# Side-chain substitutions in an antibody Fv against a MarR family regulator

A protein surface that mixes acidic, basic and aromatic side chains poses a chemical problem: a binder must cover the rings without stranding nearby charges away from water. The site considered here, on a MarR family transcriptional regulator from Actinomycetes, is such a surface.

Target sequence: MDTDERRLTTKEAAAAAGMTPGGWRSMVSRGSGPLPDGRYDERTPWWYESTVQRFKASRRSRGRPRKAE

Starting antibody Fv: VH: QVQLQESGPGLVKPSETLSLTCTVSGYSINRNDDFGWIRQPPGKGLEWIGSIFLLGITFYNPSLKTRVTISVDTSKNQFSLKLSSVTAADTAVYYCARILITVVRGRRFADFLFDIWGQGTMVTVSS VL: QSALTQPPSASGSPGQSVTISCTGTSSNIGGGYGVSWYQQHPGKAPKLMIYEDSKRPSGVPDRFSGSKSGNTASLTVSGLQAEDEADYYCSSYTRSGEFVFGGGTKLTVL

The predicted pose of the binder on its target:
């Protein structure tokens, strides 16, 4: 797939999600964040902007306080 | 169409720095672009030198790593190779190439390949 | 020498099929990284013929095909033609961000 969609580094993905880079890394390593869309090497992942935005939408839905959850 | 063209001196003296430039035509370099340098000593195989991913990460062949720098100048639509402290063993045809990244659903790692190559430029290291 | 092992030569007569092997390790081909194949005529730059193990770029004839099993990739050239006489290189990627090449195979059309 040849796409011009912007690839985000860990720092950029974290910022887009309103998180620190460390928080983003920890969440992803625990399996709680979106899988990277790719890796340049074992330690250097990237995410497409759309992947981070879908995660944010899902997280806002889950993260809103609910009385009878 | 997209083209890559190497330029630089064809003769370099031992102990000096080999310096090459690859000019990209047909589009403007942006942050999603990725490039590499590959060389081929006369009568020998291809050897990857290094890659630059414009998101800000560079990888170098471990055998050359202490001597190699790859950089990009987007205002000139060019990327460059510097190889310091050259010897006769660095005599080769040098190619610049564009890296294509392909992503397959369900795989953890992208695939990487060189889809467009320059014509190559011969560099001889000789006193 | 080369991270990926190829036979140094291969040959076939016009119309025949020839298969060139490329063997790596679990660090590259066996680790799930895609294999690319490049054709190089004398004095010319390499040209991409196969990527992602078996896909052909636009303009590459379907008589070029690729496959992969375990640590070994194969390039098959069917309906061999004189212009297929060239050097062929396989390539893969590693978890360390490195490209690796095979040593090359000289294909001779008899």
């Amino acid at each position: 797939m040849d796409t011009d969609e912007r690839r985000l580094t860990t720092k950029e993905a974290a910022a887009a999600a309103g998180m620190t880079p460390g928080g983003w890394r920890s969440m992803v390593s625990r399996g709680s964040g979106p899988l990277p869309d790719g890796r340049y090497d074992e330690r250097t992942p990237w995410w497409y902007e759309s992947t981070v935005q879908r995660f944010k939408a899902s997280r806002r839905s889950r993260g809103r306080p609910r009385k009878a959850e | 169409q997209v083209q890559l063209q190497e330029s630089g001196p064809g003769l370099v003296k031992p102990s000096e720095t080999l310096s090459l430039t690859c000019t990209v035509s047909g589009y403007s370099i942006n942050r999603n672009d990725d490039f590499g340098w590959i060389r081929q000593p006369p009568g020998k195989g291809l050897e990857w030198i290094g890659s630059i991913f414009l998101l800000g990460i560079t990888f170098y062949n471990p055998s050359l790593k202490t001597r190699v720098t790859i950089s990009v100048d987007t205002s000139k639509n060019q990327f460059s190779l510097k190889l310091s402290s050259v010897t006769a063993a660095d005599t080769a045809v040098y190619y610049c190439a564009r890296i294509l990244i392909t992503v397959v659903r369900g795989r953890r790692f992208a695939d990487f390949l060189f889809d467009i190559w320059g014509q190559g430029t011969m560099v001889t290291v000789s006193s | 020498q080369s991270a990926l092992t190829q036979p140094p030569s291969a040959s076939g007569s016009p119309g025949q099929s020839v298969t060139i092997s490329c063997t790596g390790t679990s660090s590259n081909i066996g680790g799930g990284y895609g294999v690319s194949w490049y054709q190089q005529h004398p004095g010319k730059a390499p040209k991409l013929m196969i990527y992602e193990d078996s896909k052909r770029p636009s303009g590459v004839p379907d008589r070029f095909s690729g496959s992969k099993s375990g640590n070994t990739a194969s390039l098959t050239v069917s309906g061999l033609q004189a212009e297929d006489e060239a050097d062929y290189y396989c390539s893969s990627y590693t978890r360390s961000g490195e490209f690796v090449f095979g040593g090359g195979t000289k294909l001779t059309v008899l």

All structures and changes in binding described here are computational predictions, not experimental observations. Binder residues carry H: or L: for the heavy or light chain, and target residues have no prefix. Numbering runs sequentially along each chain.

Initially, CDR-H1 meets the target's N-terminal region around R7, CDR-H2 and CDR-H3 cover the strand residues Y40, W46 and Y48, and CDR-L3 reaches Y40 and E42. Each variant is built from, and compared with, the best design so far, called the working design.

## H:V103→I

This CDR-H3 variant scores above the starting design and becomes the working design. Valine packs against Y48, whereas the larger isoleucine only grazes D37, W46 and Y48. Meanwhile, H:L54 takes over from H:L55 against R7 and Y40. That rearrangement may contribute, since the local contacts do not explain the gain.

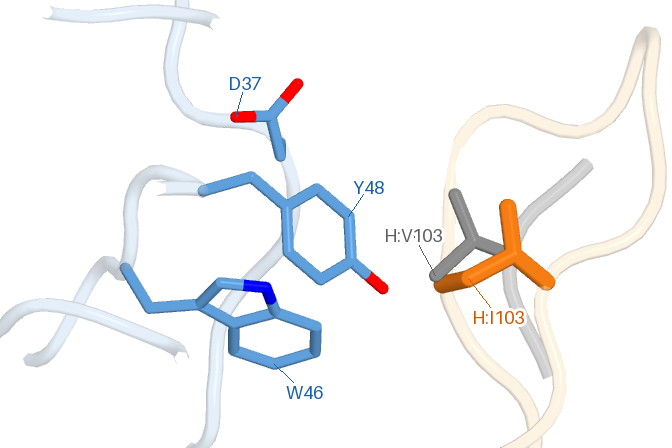
H:V103→I beside D37, W46 and Y48, with the old side chain gray, the new one orange and target residues blue. The close-ups each come from a single predicted structure, whose polar contacts are dashed; the text goes by what most predictions agree on, which may be fewer bonds.

## H:D34→T, H:L54→F and L:R95→Q

Together these substitutions score far below the working design. No reliable pose emerges. Previously, H:D34 in CDR-H1 forms a salt bridge with R7, H:L54 in CDR-H2 lies against R7 and Y40, and L:R95 in CDR-L3 pairs with E42. Removing two charges while adding bulk offers several possible causes, which cannot be separated.

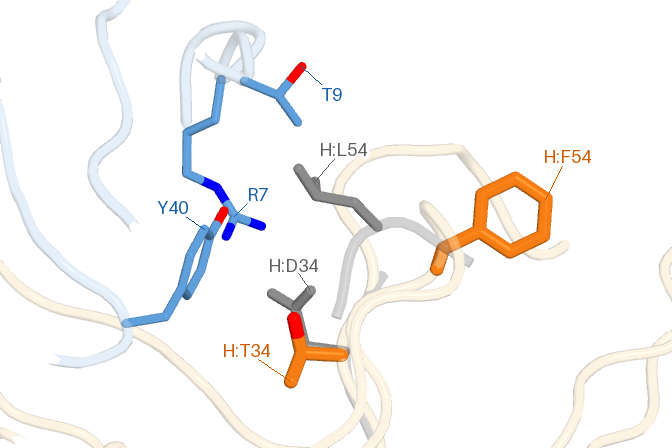
H:L54→F and H:D34→T overlaid on the earlier pose, with R7, T9 and Y40.

## H:I101→R, L:Y93→N and L:R95→K

The variant scores far below the working design. Its placement is uncertain. H:I101 in CDR-H3 normally rests on R7 and W46, so an arginine there could repel R7. The CDR-L3 substitutions also remove the tyrosine that hydrogen-bonds to the Y40 backbone and alter the partner of E42, so no single cause is established.

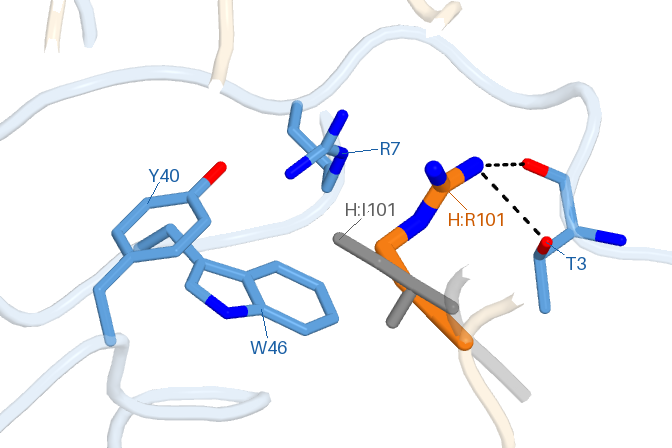
H:I101→R with T3, R7, Y40 and W46.

## H:F59→M

Methionine at this CDR-H2 position scores below phenylalanine. The original ring touches both Y40 and D41, but the flexible replacement keeps only D41, suggesting that the contact with Y40 is valuable.

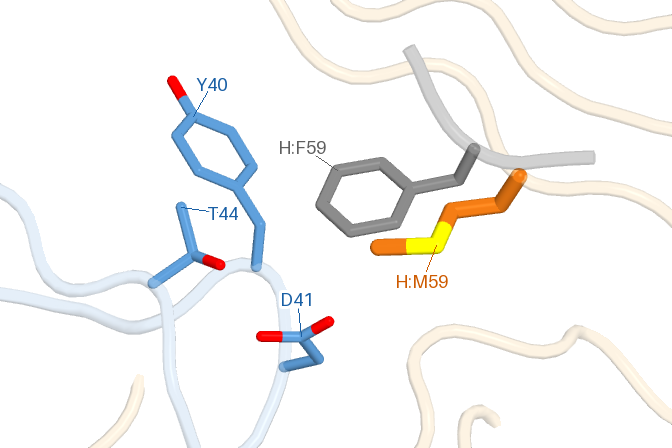
H:F59→M with Y40, D41 and T44.

## H:F112→L

With leucine in this CDR-H3 position, the design scores far below its parent. Phenylalanine packs against both Y40 and W46, while leucine holds no persistent contact. The pose shifts, and H:L55 displaces H:L54 at R7 and Y40. Hydrophobicity alone appears insufficient without the ring's reach.

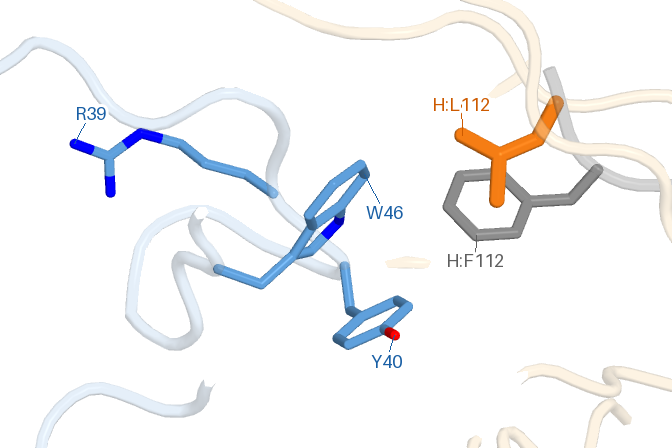
H:F112→L with R39, Y40 and W46.

## H:N32→E

This CDR-H1 substitution scores above the working design and is carried forward. Asparagine contacts R7 through its own backbone. Glutamate keeps that hydrogen bond, adds another to the R7 backbone, forms a salt bridge with R7 and packs against R6. A long acidic side chain plausibly suits these consecutive arginines.

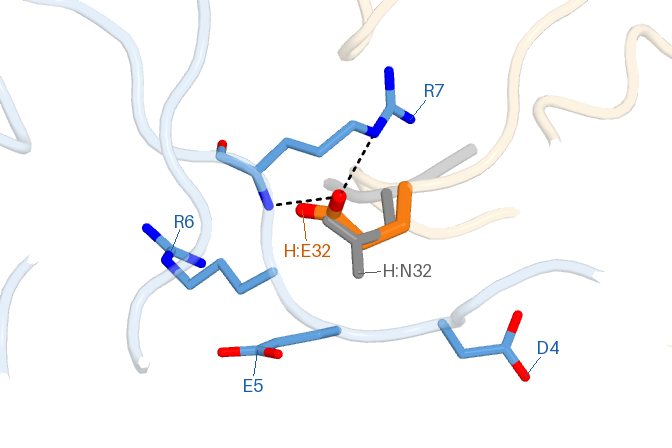
H:N32→E with D4, E5, R6 and R7.

## H:T102→I

The variant scores level with the working design and is not kept. Threonine, in CDR-H3, only brushes M1, and isoleucine finds no lasting partner. Neighbouring H:I101 loses contact with R7, at no evident cost.

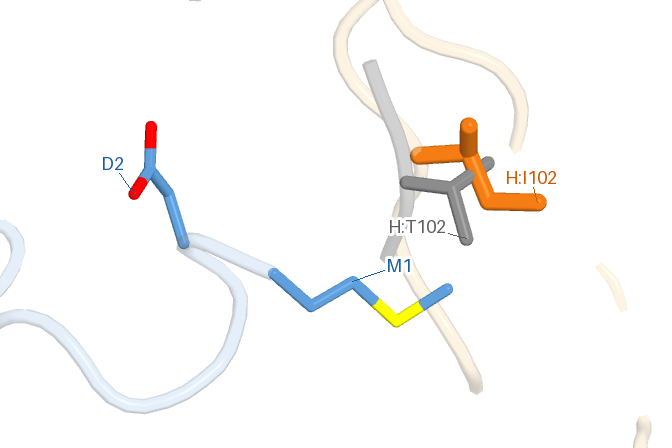
H:T102→I with M1 and D2.

## H:L100→E, L:Y93→D and L:S96→D

This combination scores far below the working design. It yields no dependable pose. Beforehand, H:L100 in CDR-H3 packs against M1, while in CDR-L3, L:Y93 engages Y40 and L:S96 skims D41. The new carboxylates may be repelled by an acidic neighbourhood that includes D41 and E42, although lost packing could matter as much.

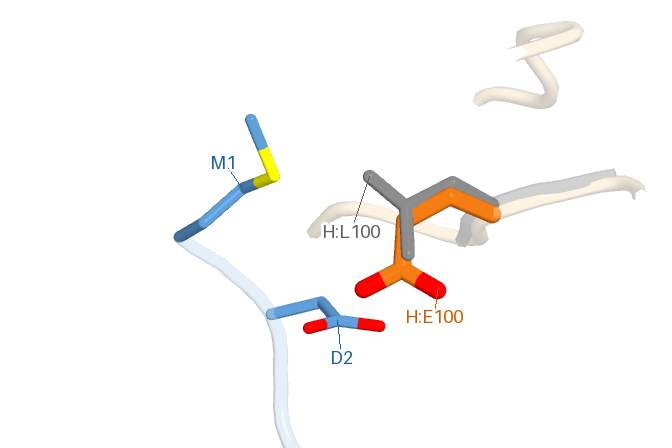
H:L100→E overlaid on the earlier pose, with M1 and D2.

## H:F109→N

Asparagine here scores about even with phenylalanine, and the working design stands. Although this CDR-H3 ring touches R39 in the starting complex, it has no stable contact by this stage, nor does its replacement. There is apparently little to lose.

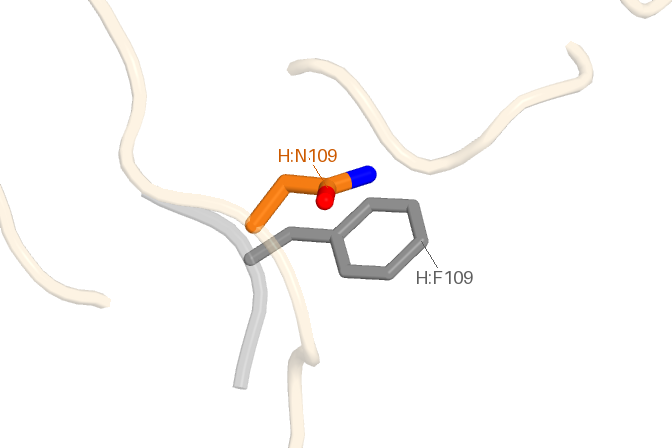
H:F109→N, with no target residue close enough to be drawn.

## H:L54→H, H:F59→V and L:Y51→S

The three substitutions score far below the working design. Histidine keeps the leucine's packing and adds hydrogen bonds to Y40 and the R7 backbone. Valine retains Y40 but loses D41, and framework position L:51 stays out of contact. In CDR-H1, H:R31 loses its bonds to E12 and the R7 backbone, and H:E32 leaves R6. These losses may outweigh the new bonds, though responsibility cannot be assigned to one substitution.

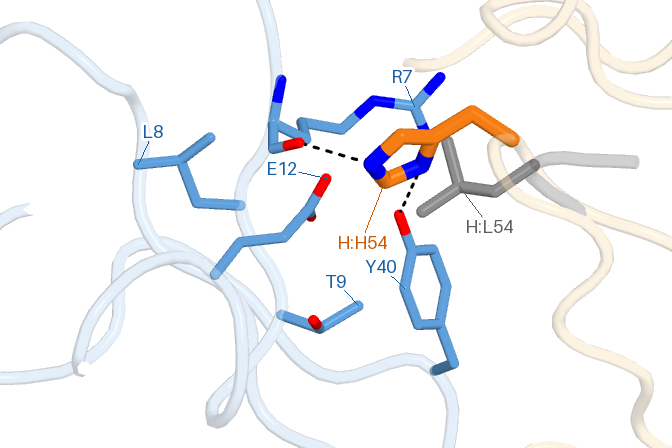
H:L54→H with R7, L8, T9, E12 and Y40.

## H:F112→I

Isoleucine scores below phenylalanine. It gives up both Y40 and W46 for a glancing contact with R39, and H:R31 no longer packs against R6. As with leucine, a smaller aliphatic side chain seems unable to span the two rings.

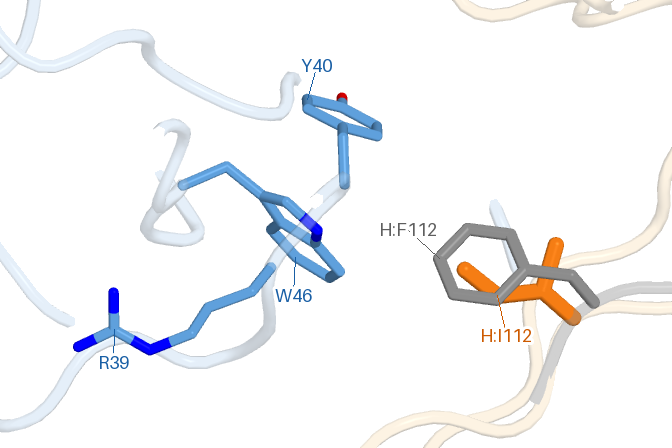
H:F112→I with R39, Y40 and W46.

## H:T102→I, H:I103→V and L:R95→G

This variant scores above the working design, and all three substitutions are carried forward. H:I102 grazes M1, as threonine does. The restored H:V103 packs against W46 as well as Y48, where isoleucine at this stage reaches only Y48. L:G95 gives up side-chain packing on E42 but preserves the hydrogen bond between their backbones.

The arginine therefore appears dispensable, but the source of the gain is unresolved. H:T102→I is neutral when tested alone, and the earlier preference for isoleucine at H:103 suggests that context matters.

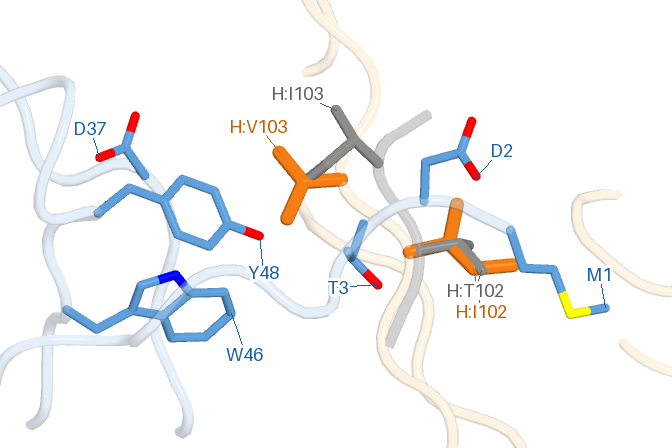
H:I103→V and H:T102→I with M1, D2, T3, D37, W46 and Y48.

## H:L54→Y

On its own, tyrosine scores far below leucine. It keeps contact with R7 and hydrogen-bonds to R6, but leaves Y40, which H:I57 now touches. H:R31 loses its bonds to E12 and R7, and H:E32 loses a backbone bond to R7. The resemblance to the histidine variant suggests that a ring here disturbs CDR-H1.

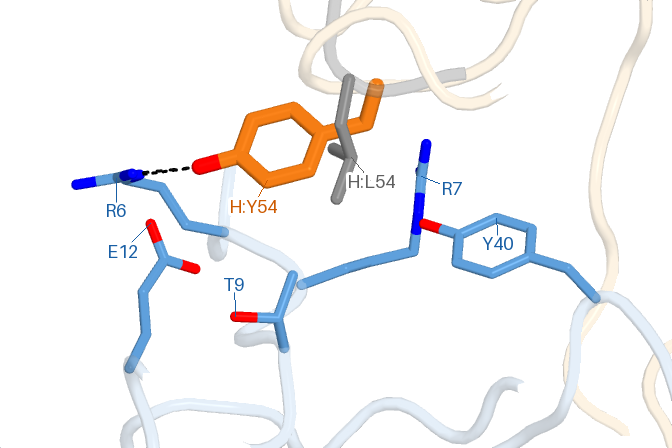
H:L54→Y with R6, R7, T9, E12 and Y40.

## H:F59→E

The glutamate variant scores far below the working design. No credible pose is obtained. The substitution removes the ring lying against Y40 and D41 and probably brings a negative charge close to D41, which could explain a heavier penalty than that of methionine.

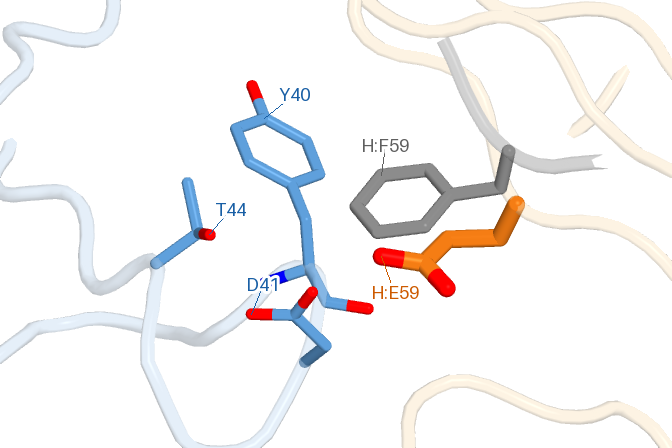
H:F59→E with Y40, D41 and T44.

## L:Y51→R

This framework substitution scores on a par with the working design and is not adopted. Neither side chain holds a contact with the target, so the added charge presumably goes unused. H:I101 again loses R7 without apparent consequence.

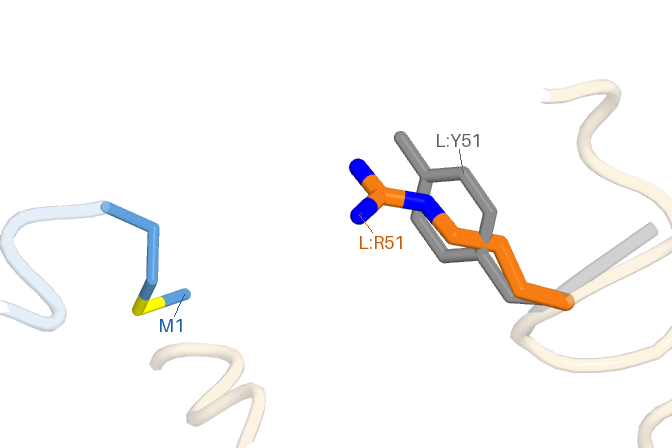
L:Y51→R with M1.

## H:E32→D, H:I101→S and H:V103→Y

The combined variant scores far below the working design. The shorter aspartate only grazes R7, losing glutamate's hydrogen bonds and its packing on R6. Serine abandons R7 and W46. Tyrosine reaches both, hydrogen-bonding to R7, but leaves Y48. H:A110 and H:F112 also lose W46, and H:L54 loses R7, while H:I57 gains Y40 and T44. The penalty plausibly reflects this broad disruption, with individual contributions unknown.

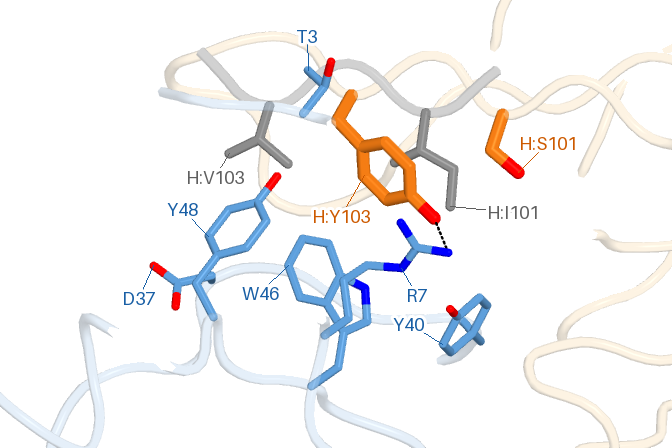
H:V103→Y and H:I101→S with T3, R7, D37, Y40, W46 and Y48.

## The final design

The best design overall carries H:N32→E, H:T102→I and L:R95→G, with H:103 returned to valine. It scores far above the starting design, and its interface is predicted with confidence.

Final sequence: VH: QVQLQESGPGLVKPSETLSLTCTVSGYSINREDDFGWIRQPPGKGLEWIGSIFLLGITFYNPSLKTRVTISVDTSKNQFSLKLSSVTAADTAVYYCARILIIVVRGRRFADFLFDIWGQGTMVTVSS VL: QSALTQPPSASGSPGQSVTISCTGTSSNIGGGYGVSWYQQHPGKAPKLMIYEDSKRPSGVPDRFSGSKSGNTASLTVSGLQAEDEADYYCSSYTGSGEFVFGGGTKLTVL

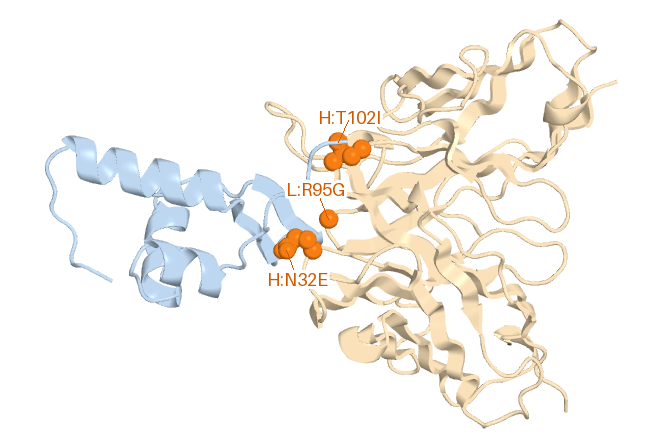
The final complex, with the target pale blue, the binder pale orange and side chains differing from the start as orange spheres.

## What this target asks of a binder

Around Y40 and W46, the predictions favor phenylalanine at H:112 and H:59, and compact leucine at H:54. The supporting contacts come from H:F53 and L:Y93 on Y40, and from H:I101, H:V103 and H:A110 on W46, although their individual importance is less well tested.

Near R6 and R7, they favor glutamate at H:32, alongside the modelled salt bridges from H:D34 to R7 and H:R31 to E12. At E42, a backbone hydrogen bond from L:95 appears sufficient, while H:102, H:109 and L:51 tolerate the replacements tested alone.

The changes to avoid, on these predictions, are aliphatic replacements for H:F112, rings at H:54 and acidic side chains facing D41. New hydrogen bonds are not expected to improve binding when they come at the expense of aromatic packing or the CDR-H1 contacts.